User: Which surface does this antibody Fv cover on its target, the bacterial PTS sugar transporter subunit IIA?

Target: MNLSEFMKEELIFLNVHVKDKEDLFKHIVDSMAEYRLIEEPASFLEELMQRENKASTFIGRGIALPHTRTLYVESPIIAFARLDNPISFSQNPQDAVRLVFLMGTPKSDPNTYLKILADLCAQLRDNDFRDQLMNVEERKQVLRMLAN

Starting design: VH: EVQLQESGPSLVKPSQTLSLTCSVTGDTDSFSNLSWIRKFPGNKLEYMGYINYNGDTNYHPSLKSRISITRDTSKNQYYLQLNSVTTEDTATYYCARRNLKYWGQGTSVTVSS VL: DIVLTQSPATLSVTPGDSVSLSCRASQSVEIGLHWYQQKSHESPRLLIKYAKKLESGIPSRFSGSGSGTDFTLSINSVETEDFGMYFCQQRASTPTTFGGGTKLEIK

This is the structural model for those sequences.
Amino acid sequence: MNLSEFMKEELIFLNVHVKDKEDLFKHIVDSMAEYRLIEEPASFLEELMQRENKASTFIGRGIALPHTRTLYVESPIIAFARLDNPISFSQNPQDAVRLVFLMGTPKSDPNTYLKILADLCAQLRDNDFRDQLMNVEERKQVLRMLAN
Amino acid sequence: EVQLQESGPSLVKPSQTLSLTCSVTGDTDSFSNLSWIRKFPGNKLEYMGYINYNGDTNYHPSLKSRISITRDTSKNQYYLQLNSVTTEDTATYYCARRNLKYWGQGTSVTVSS
Amino acid sequence: DIVLTQSPATLSVTPGDSVSLSCRASQSVEIGLHWYQQKSHESPRLLIKYAKKLESGIPSRFSGSGSGTDFTLSINSVETEDFGMYFCQQRASTPTTFGGGTKLEIK
């Protein structure tokens, strides 16, 4: 599927410096709110933190996929962040994360969540794809990479 | 300031296809769904379905065999087709956006011989 | 589909009365329940979103409560402009559904 249709260039962050995952989530959610892509930003942030604290979304290879199925988005929204400094997404400090895809999906459409997650995970298995994300210098290039 | 305007015929004969247009101005948000809702005589509202920013549709199960929602993104127009209409399809038809926050003024359609 | 049952079907009141309108969902919609007003010859107007949150520009005499399956719209001191139809709506589950409505009319 064309994942770039769920992304805005304004939600692509290539040089992020944050102290922890909560700081990262707040940074991204504040931008989503600025562009009116979510409703109730404080509640949405709380949902993301609760979901992440229930079970870490770290999937290995420096990647985390924080997400929530939510009442607060009308359509799927995906943000991408590349971290200048790795941060831990789990209780294991060796689970350092550099690449983050943060997602909100409509609770009213449960099948879309599974399709997006499956497609994104499939692309992230490719070493060349991950290397390109680590080295990309333009936000529009990220959109092109996720358009297939 | 989103503005929506429904247009189309006010009278349609049974067994024909009802075709309506929703013109949207003032909001080009690419993530918003466009929904169609109708109000029957007697003030009952029915959510008919939506088209999302990918062009994917979701229809009320009772209408799924007869309904088509499409769009022309270059014109910012959205289209409703309802096939094989009967007198039970007599209603005021609305388009709506942003989680049904913004509604058109509605267009009244009578299905009658 | 989630069925929303509104009661009463009609509520006749004098301006100045305080009223409560009920909406019951056939299964939990959490806080994904919204309230609309529709006056004659007008489009529906969003009043309350997410069960309790007052939409911008709506008078504070309107309030919402509830979660899960049981929801209430309250109007404190009804004004003459408040008469019309009131609908609850859920979009926590597809398809989106509406309640049958409550008509608020002058006694």
């Amino acid at each position: 599927m064309n994942l770039s249709e769920f992304m805005k260039e304004e939600l692509i962050f290539l040089n992020v410096h944050v102290k922890d995952k909560e700081d990262l989530f707040k940074h991204i959610v504040d931008s989503m709110a600025e562009y009116r892509l979510i409703e109730e930003p404080a509640s949405f942030l709380e949902e993301l933190m609760q979901r992440e604290n229930k079970a870490s979304t770290f999937i290995g290879r420096g990647i985390a996929l924080p997400h929530t199925r939510t009442l607060y988005v009308e359509s799927p929204i995906i943000a991408f962040a590349r971290l200048d400094n790795p941060i831990s997404f789990s209780q294991n400090p060796q689970d350092a994360v550099r690449l983050v895809f943060l997602m909100g999906t409509p609770k009213s459409d449960p099948n879309t969540y599974l399709k997006i997650l499956a497609d994104l995970c499939a692309q992230l298995r490719d070493n060349d794809f991950r290397d390109q994300l680590m080295n990309v210098e333009e936000r529009k290039q990220v959109l092109r990479m996720l358009a297939n | 300031e989103v503005q929506l305007q429904e247009s189309g015929p006010s009278l349609v004969k049974p067994s024909q296809t009802l075709s309506l247009t929703c013109s949207v101005t003032g909001d080009t948000d690419s993530f918003s769904n466009l929904s169609w809702i109708r109000k029957f005589p007697g003030n009952k509202l029915e959510y008919m379905g939506y088209i999302n920013y990918n062009g994917d549709t979701n229809y009320h199960p009772s209408l799924k065999s007869r309904i088509s929602i499409t769009r022309d993104t270059s014109k910012n127009q959205y289209y409703l087709q309802l096939n094989s209409v009967t007198t039970e399809d007599t209603a005021t038809y609305y388009c709506a956006r942003r989680n049904l926050k913004y509604w058109g003024q509605g267009t009244s359609v009578t299905v009658s011989s | 589909d989630i069925v929303l049952t509104q009661s009463p079907a009609t509520l006749s009141v004098t301006p100045g009365d305080s009223v409560s309108l009920s909406c019951r969902a056939s299964q939990s919609v959490e806080i994904g329940l919204h309230w609309y007003q529709q006056k004659s010859h007008e489009s529906p107007r969003l009043l309350i979103k997410y069960a309790k949150k007052l939409e911008s520009g709506i008078p504070s005499r309107f309030s919402g409560s509830g979660s899960g399956t049981d929801f209430t719209l309250s109007i404190n001191s009804v004004e003459t402009e408040d008469f019309g139809m009131y609908f609850c709506q859920q979009r926590a589950s597809t398809p989106t559904t509406f309640g049958g409505g409550t008509k608020l009319e002058i006694k």

Reply: Mostly loops. The heavy chain meets target Glu5 to Lys8, Arg36, Leu37 and Glu74 to Ile77, while the light chain covers Glu39, Glu40, Leu71, Tyr72, Lys107 and Ser108. Numbering is sequential along each chain. All structures and outcomes here are computed, and none is measured.

User: With that design as the baseline, what does light A92L do?

Reply: Light Ala92, in CDR-L3, only grazes target Leu71, Lys107 and Ser108. The replacement is predicted to be tolerated, without gain, and the baseline stays. Leucine packs against Leu71 and Lys107, but light Glu30 stops packing on Lys107, perhaps cancelling the benefit.

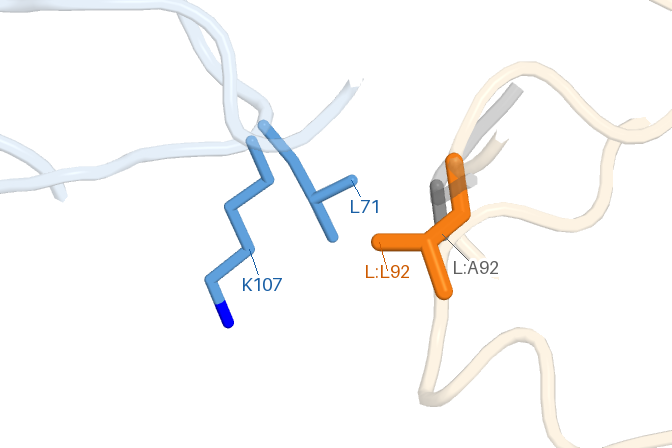
Light A92L beside target Leu71 and Lys107, with the old side chain gray, the new one orange and target residues blue. Only one of the repeated predictions is pictured each time, with dashes for its possible hydrogen bonds; the text goes by what most predictions agree on, which may be fewer bonds.

User: What about light G32W with light S93L?

Reply: Light Gly32, in CDR-L1, brushes target Leu71, and light Ser93 brushes Ser108. The pair is predicted to be severely damaging. No reliable complex emerges. Tryptophan may not fit where glycine sits, though the leucine could also contribute.

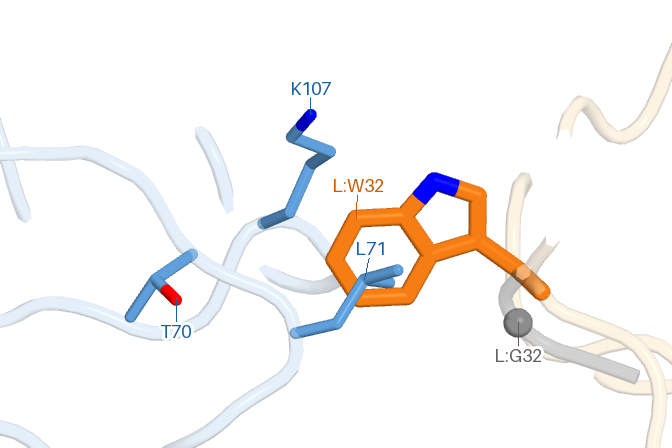
Light G32W, overlaid on the baseline pose, with target Thr70, Leu71 and Lys107.

User: And heavy D29N with heavy N52A?

Reply: Heavy Asp29, in CDR-H1, lies at the fringe of target Arg36 and Leu37, while heavy Asn52 has no stable contact. This variant outperforms in silico and becomes the baseline. Asn29 hydrogen-bonds to the Arg36 backbone, and Ala52 makes no lasting contact. An amide can donate a hydrogen bond where a carboxylate cannot, which may help, but neither replacement is tested alone.

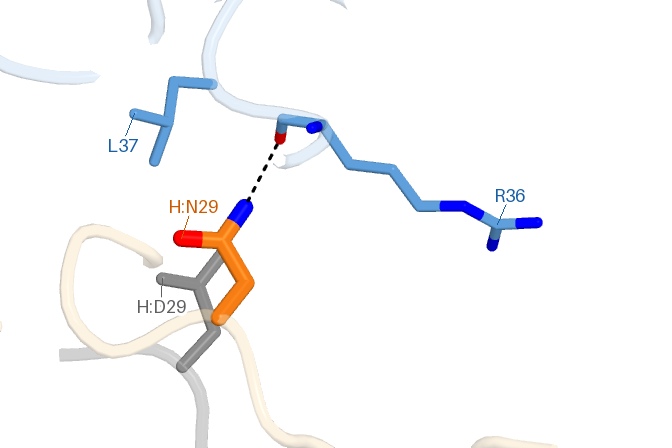
Heavy D29N near target Arg36 and Leu37.

User: How do heavy S32R, light Y50H and light S93G fare together?

Reply: Heavy Ser32 hydrogen-bonds to target Glu74, and light Ser93 skims Ser108. Light Tyr50, in CDR-L2, rests against Glu39, Glu40, Leu71 and Tyr72, hydrogen-bonding to Glu39 and the Leu71 backbone. The combination is predicted to diminish binding sharply and is dropped.

Arg32 forms a salt bridge with Glu74 and bonds to the Arg36 backbone, light Arg91 pairs with Glu39, and Gly93 remains peripheral. His50, however, keeps only the packing on Leu71 and Tyr72. The new salt bridges may not make up for that lost coverage.

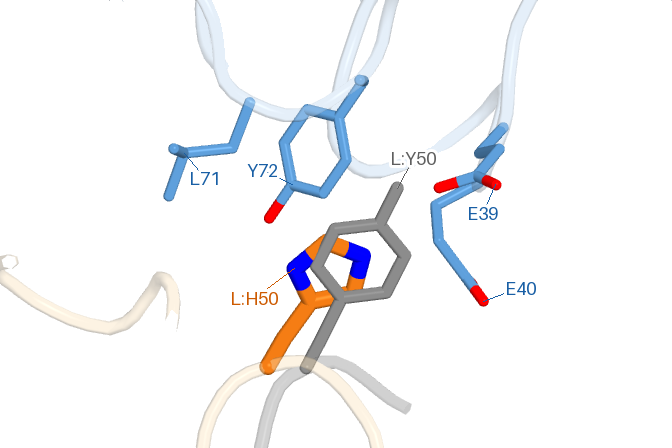
Light Y50H with target Glu39, Glu40, Leu71 and Tyr72.

User: What happens with light A92S?

Reply: Light Ala92 still has only glancing contact with target Leu71, Lys107 and Ser108. Predicted binding is essentially unchanged, so alanine stays. Serine is just as distant, and its hydroxyl finds no partner.

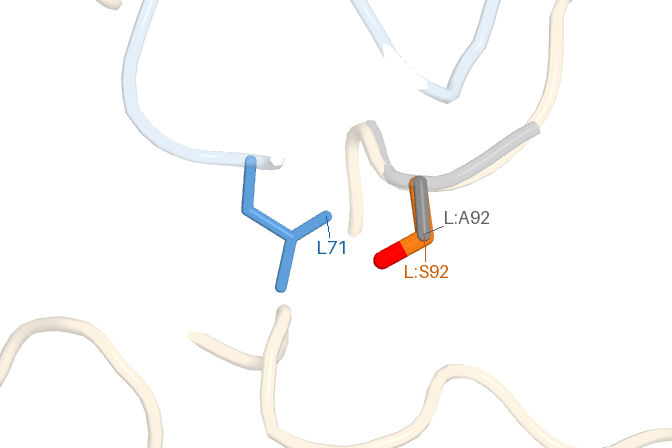
Light A92S near target Leu71.

User: Suppose heavy N33R, light Y50W and light T94I come together?

Reply: Heavy Asn33 packs on target Glu74 and bonds to it through its own backbone. Light Tyr50 spans Glu39, Glu40, Leu71 and Tyr72, and light Thr94 hydrogen-bonds to the Ser108 backbone. The variant is expected to be a far weaker binder and is discarded. Its docking is too uncertain to read contacts from. Larger side chains may crowd the interface, but none can be singled out.

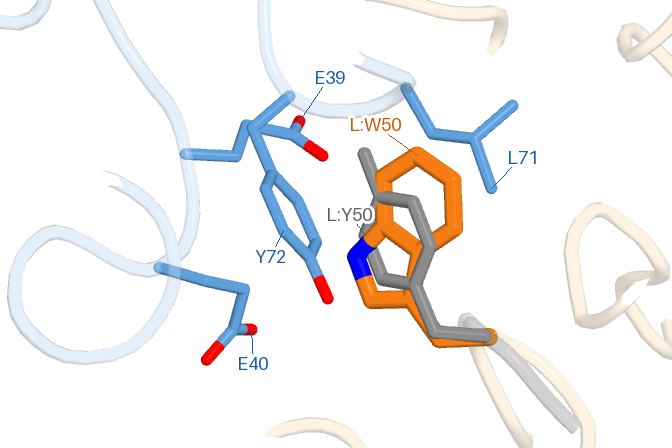
Light Y50W with target Glu39, Glu40, Leu71 and Tyr72.

User: What does heavy N99M do?

Reply: Heavy Asn99, in CDR-H3, lies against target Glu74 and bonds to it through its own backbone. The replacement is predicted to boost binding and is carried forward. Methionine keeps those contacts and also reaches Glu39, Tyr72 and Val73, so its long, flexible, nonpolar side chain probably fills the space better. Light Lys49 gains a salt bridge with Glu39, while the hydrogen bonds from heavy Asn29 to Arg36 and light Tyr50 to Glu39 disappear.

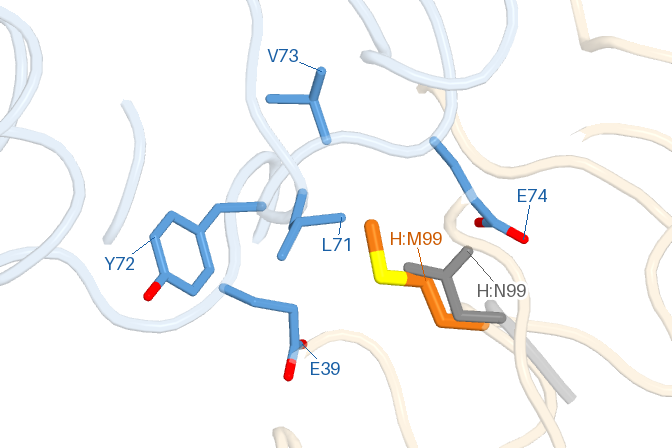
Heavy N99M among target Glu39, Leu71, Tyr72, Val73 and Glu74.

User: How about heavy Y53V, heavy R98T and light K49Y?

Reply: Heavy Tyr53, in CDR-H2, packs against target Ser75 and bonds to the Pro76 backbone. Heavy Arg98 sits near the like-charged Arg36, and light Lys49, a framework residue, pairs with Glu39 and Glu40. The set underperforms in silico, so the baseline holds.

All three new residues scarcely reach the target. Heavy Asp27 gains a salt bridge with Arg36, and hydrogen bonds appear from heavy Asn33 to Glu74 and light Tyr50 to Glu39. Losing the ring and the lysine's salt bridges probably outweighs these gains and any relief from repulsion.

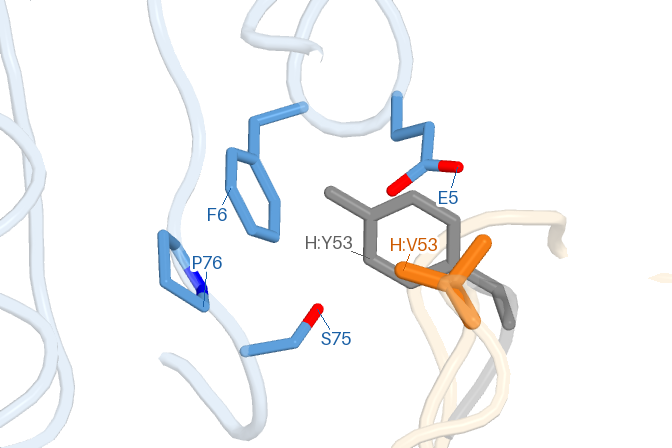
Heavy Y53V with target Glu5, Phe6, Ser75 and Pro76.

User: And heavy F31S with light G32D?

Reply: Heavy Phe31, in CDR-H1, packs against target Lys8 and Leu37, and light Gly32 grazes Leu71. Together the replacements are predicted to impair binding greatly, and neither is kept. Ser31 hardly reaches its neighbours, while Asp32 puts a charge against nonpolar Leu71. Either could be costly. Heavy Ser32 and light Thr94 also lose their hydrogen bonds to Glu74 and Ser108.

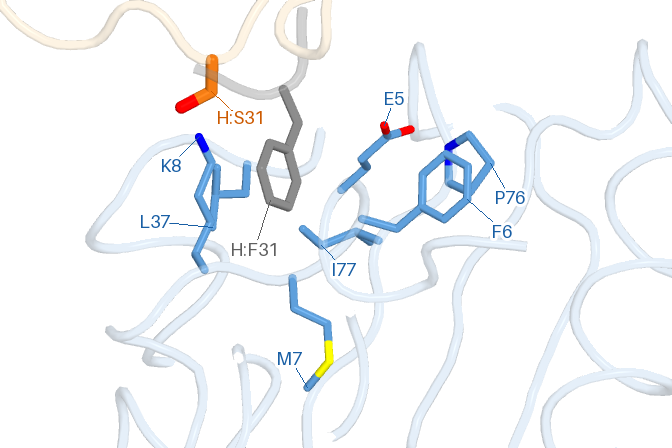
Heavy F31S near target Phe6, Met7, Lys8, Leu37 and Ile77.

User: What about light Y50F alone?

Reply: Light Tyr50 covers target Glu39, Glu40, Leu71 and Tyr72 and bonds to the Leu71 backbone. The variant performs about equally in silico, and tyrosine stays. Phenylalanine loses the bond but keeps the packing, suggesting that the ring matters more than the hydroxyl.

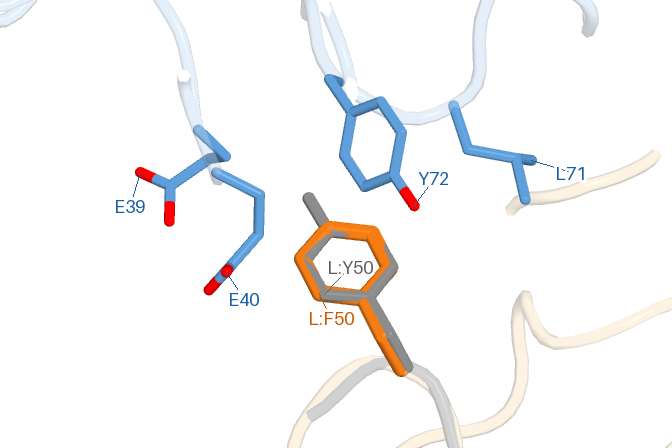
Light Y50F with target Glu39, Glu40, Leu71 and Tyr72.

User: And heavy F31R?

Reply: Heavy Phe31 leans on target Lys8 and Leu37. Arginine is predicted to be tolerated, with no advantage, leaving the baseline as it is. It retains that packing and bonds to the Met7 backbone, while heavy Asn54 gains a hydrogen bond to Glu5. These may offset its positive charge near Lys8. Reach seems more important here than aromaticity.

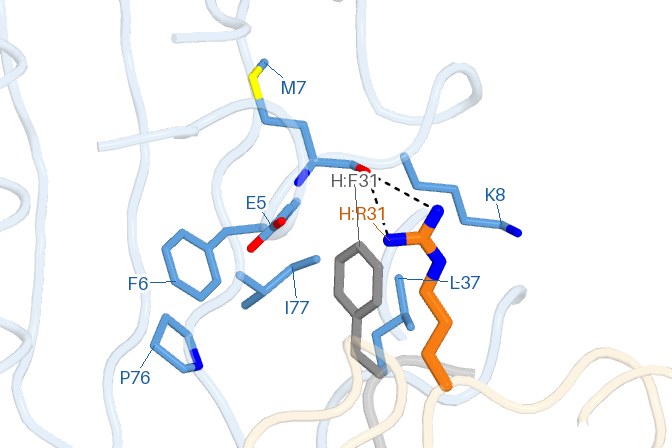
Heavy F31R near target Phe6, Met7, Lys8, Leu37 and Ile77.

User: What follows from light G32S with light T94N?

Reply: Light Gly32 is just within reach of target Leu71, and light Thr94 bonds to the Ser108 backbone. The pair is predicted to diminish binding and is set aside. Asn94 loses that bond, though heavy Phe31 gains a backbone bond to Ser75. Ser32 presses on Leu71 while light Tyr50 loses its packing there, so even a small side chain at light 32 may intrude.

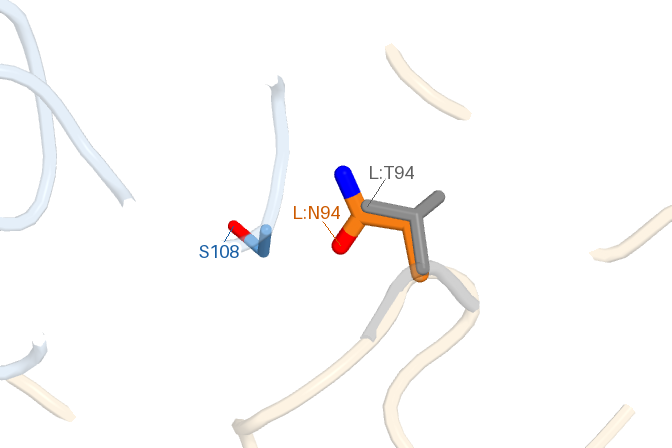
Light T94N beside target Ser108.

User: How do heavy N54R and heavy M99V compare with the baseline?

Reply: Heavy Asn54 skirts target Glu5 and Phe6, while heavy Met99 contacts Glu39, Tyr72, Val73 and Glu74. A weaker binder is expected, so both stay as they are. Arg54 packs on Glu5 without a salt bridge. Val99 no longer reaches Tyr72 or Val73, plausibly because it is too short. Heavy Ser32 also loses its bond to Glu74, and light Lys49 its bridge to Glu39.

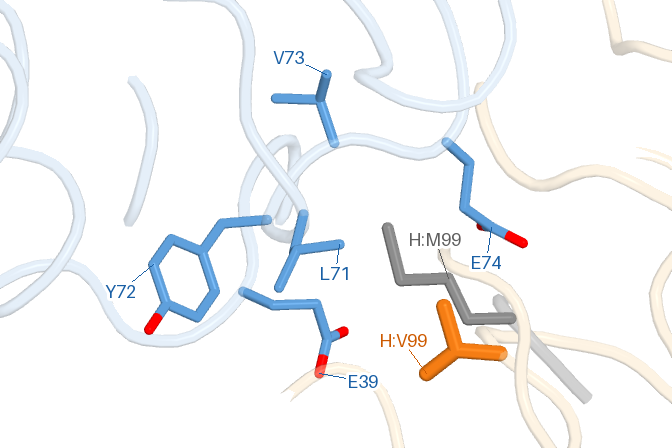
Heavy M99V among target Glu39, Leu71, Tyr72, Val73 and Glu74.

User: What about heavy N33H, light A92L and light T94N?

Reply: Heavy Asn33 hydrogen-bonds to target Glu74 and Ser75. Light Ala92 grazes Leu71, Lys107 and Ser108, and light Thr94 bonds to the Ser108 backbone. This combination is predicted to improve binding and becomes the baseline.

His33 keeps the asparagine's contacts and adds a bond to the Glu74 backbone. Leu92 packs on Leu71 and Lys107, while Asn94 gives up its bond. Heavy Phe31 gains a backbone bond to Ser75, and heavy Tyr53 loses its bond to Pro76. Histidine is a plausible contributor, since A92L alone is neutral on the starting design, but no trial isolates it.

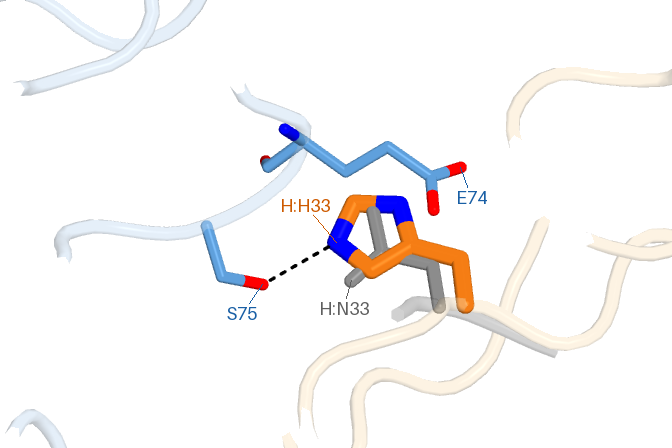
Heavy N33H with target Glu74 and Ser75.

User: And heavy S30P with light Y50D?

Reply: Heavy Ser30 hydrogen-bonds to target Lys8, and light Tyr50 lies across Glu39, Glu40, Leu71 and Tyr72. The pair is predicted to be damaging and is not retained. Pro30 trades the bond for packing on Lys8 and Leu37. Asp50 makes little contact and brings negative charge toward an acidic patch, a likely penalty. Heavy Arg98 replaces light Lys49 as Glu39's partner, and light Arg91 replaces light Leu92 against Leu71.

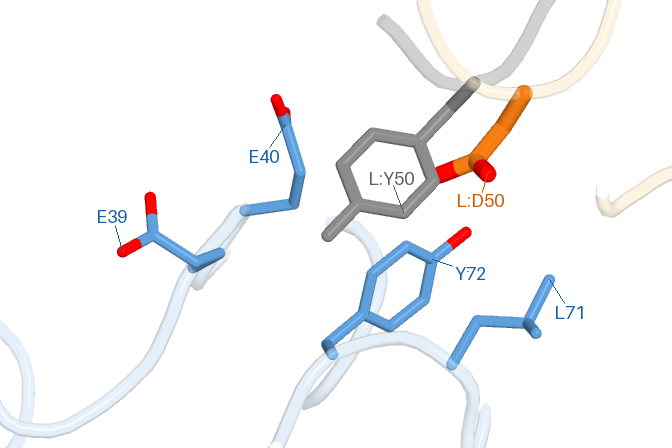
Light Y50D with target Glu39, Glu40, Leu71 and Tyr72.

User: What do light Y50Q and light N94L do?

Reply: Light Tyr50 covers that same patch, and light Asn94 only brushes target Ser108. The variant underperforms in silico, leaving the baseline in place. Leu94 packs on Ser108, but Gln50 holds only Tyr72. Light Leu92 again leaves Leu71, and Glu39 switches from light Lys49 to heavy Arg98. Glutamine is uncharged, so the missing ring may be the shared problem.

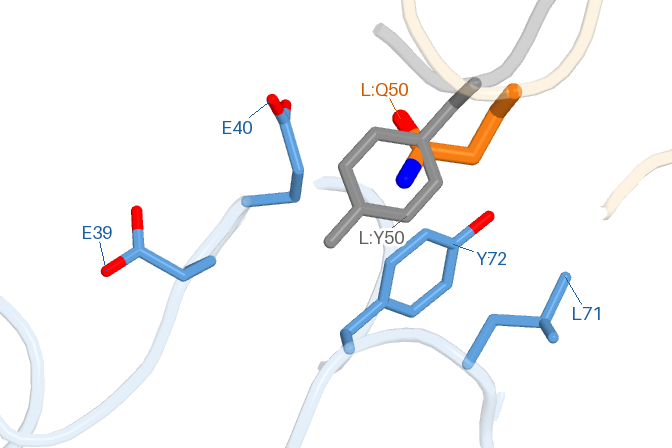
Light Y50Q with target Glu39, Glu40, Leu71 and Tyr72.

User: How about heavy Y53F with heavy M99R?

Reply: Heavy Tyr53 now bonds to the backbone of target Glu5 and Phe6 and packs on Glu5 and Ser75. Heavy Met99 rests against Glu39 and Tyr72 to Glu74. The replacements are predicted to impair binding and are not kept. Phe53 still packs but loses the bonds. Arg99 swaps packing on Tyr72 for a bond to its backbone, without bridging to either glutamate, and light Tyr50 regains its bond to Glu39. The missing hydroxyl or a poorly compensated charge could be responsible.

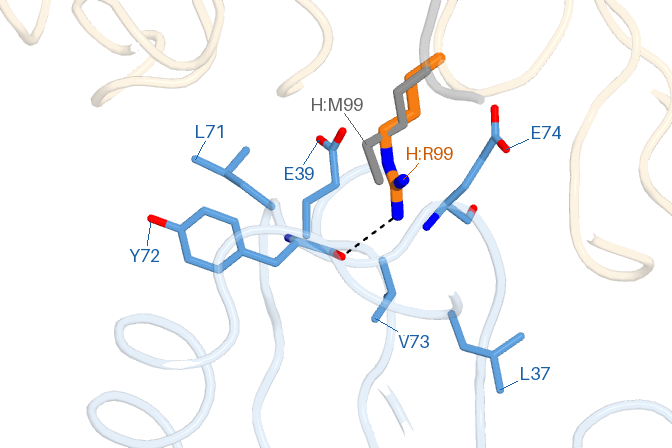
Heavy M99R among target Leu37, Glu39, Leu71, Tyr72, Val73 and Glu74.

User: Which design is best overall, and what does this target want?

Reply: The best carries heavy D29N, N33H, N52A and N99M with light A92L and T94N. It has a confidently modelled interface and is expected to be a much stronger binder than the starting design.

Final design: VH: EVQLQESGPSLVKPSQTLSLTCSVTGDTNSFSHLSWIRKFPGNKLEYMGYIAYNGDTNYHPSLKSRISITRDTSKNQYYLQLNSVTTEDTATYYCARRMLKYWGQGTSVTVSS VL: DIVLTQSPATLSVTPGDSVSLSCRASQSVEIGLHWYQQKSHESPRLLIKYAKKLESGIPSRFSGSGSGTDFTLSINSVETEDFGMYFCQQRLSNPTTFGGGTKLEIK

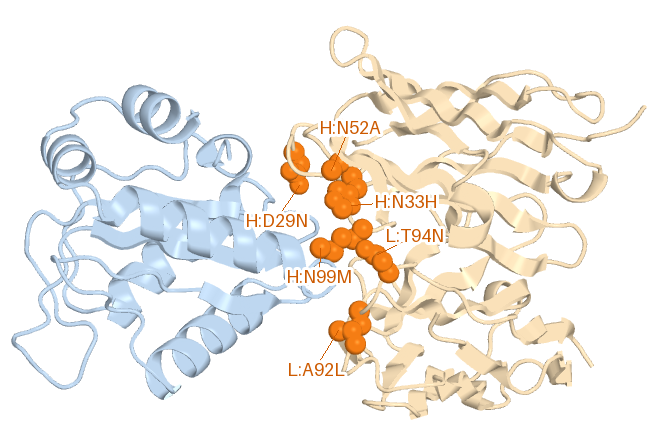
The final complex, with the target pale blue, the binder pale orange and side chains that differ from the start as orange spheres.

The predictions favor methionine at heavy 99, against target Glu39 and Tyr72 to Glu74, and tyrosine or phenylalanine at light 50, covering Glu39, Glu40, Leu71 and Tyr72. Heavy 31 accepts phenylalanine or arginine, both large enough to reach Lys8 and Leu37.

Less certainly, since the evidence comes from combined replacements, they favor hydrogen bonding from heavy Asn29 to Arg36, Ser30 to Lys8, Ser32 and His33 to Glu74, and Tyr53 to the backbone near Glu5. Light Lys49 complements the acidic Glu39 and Glu40.

Light 92 is permissive, and the bond from light 94 appears dispensable. The predictions caution against adding a side chain at light 32, losing the phenyl ring at light 50, and placing valine or arginine at heavy 99.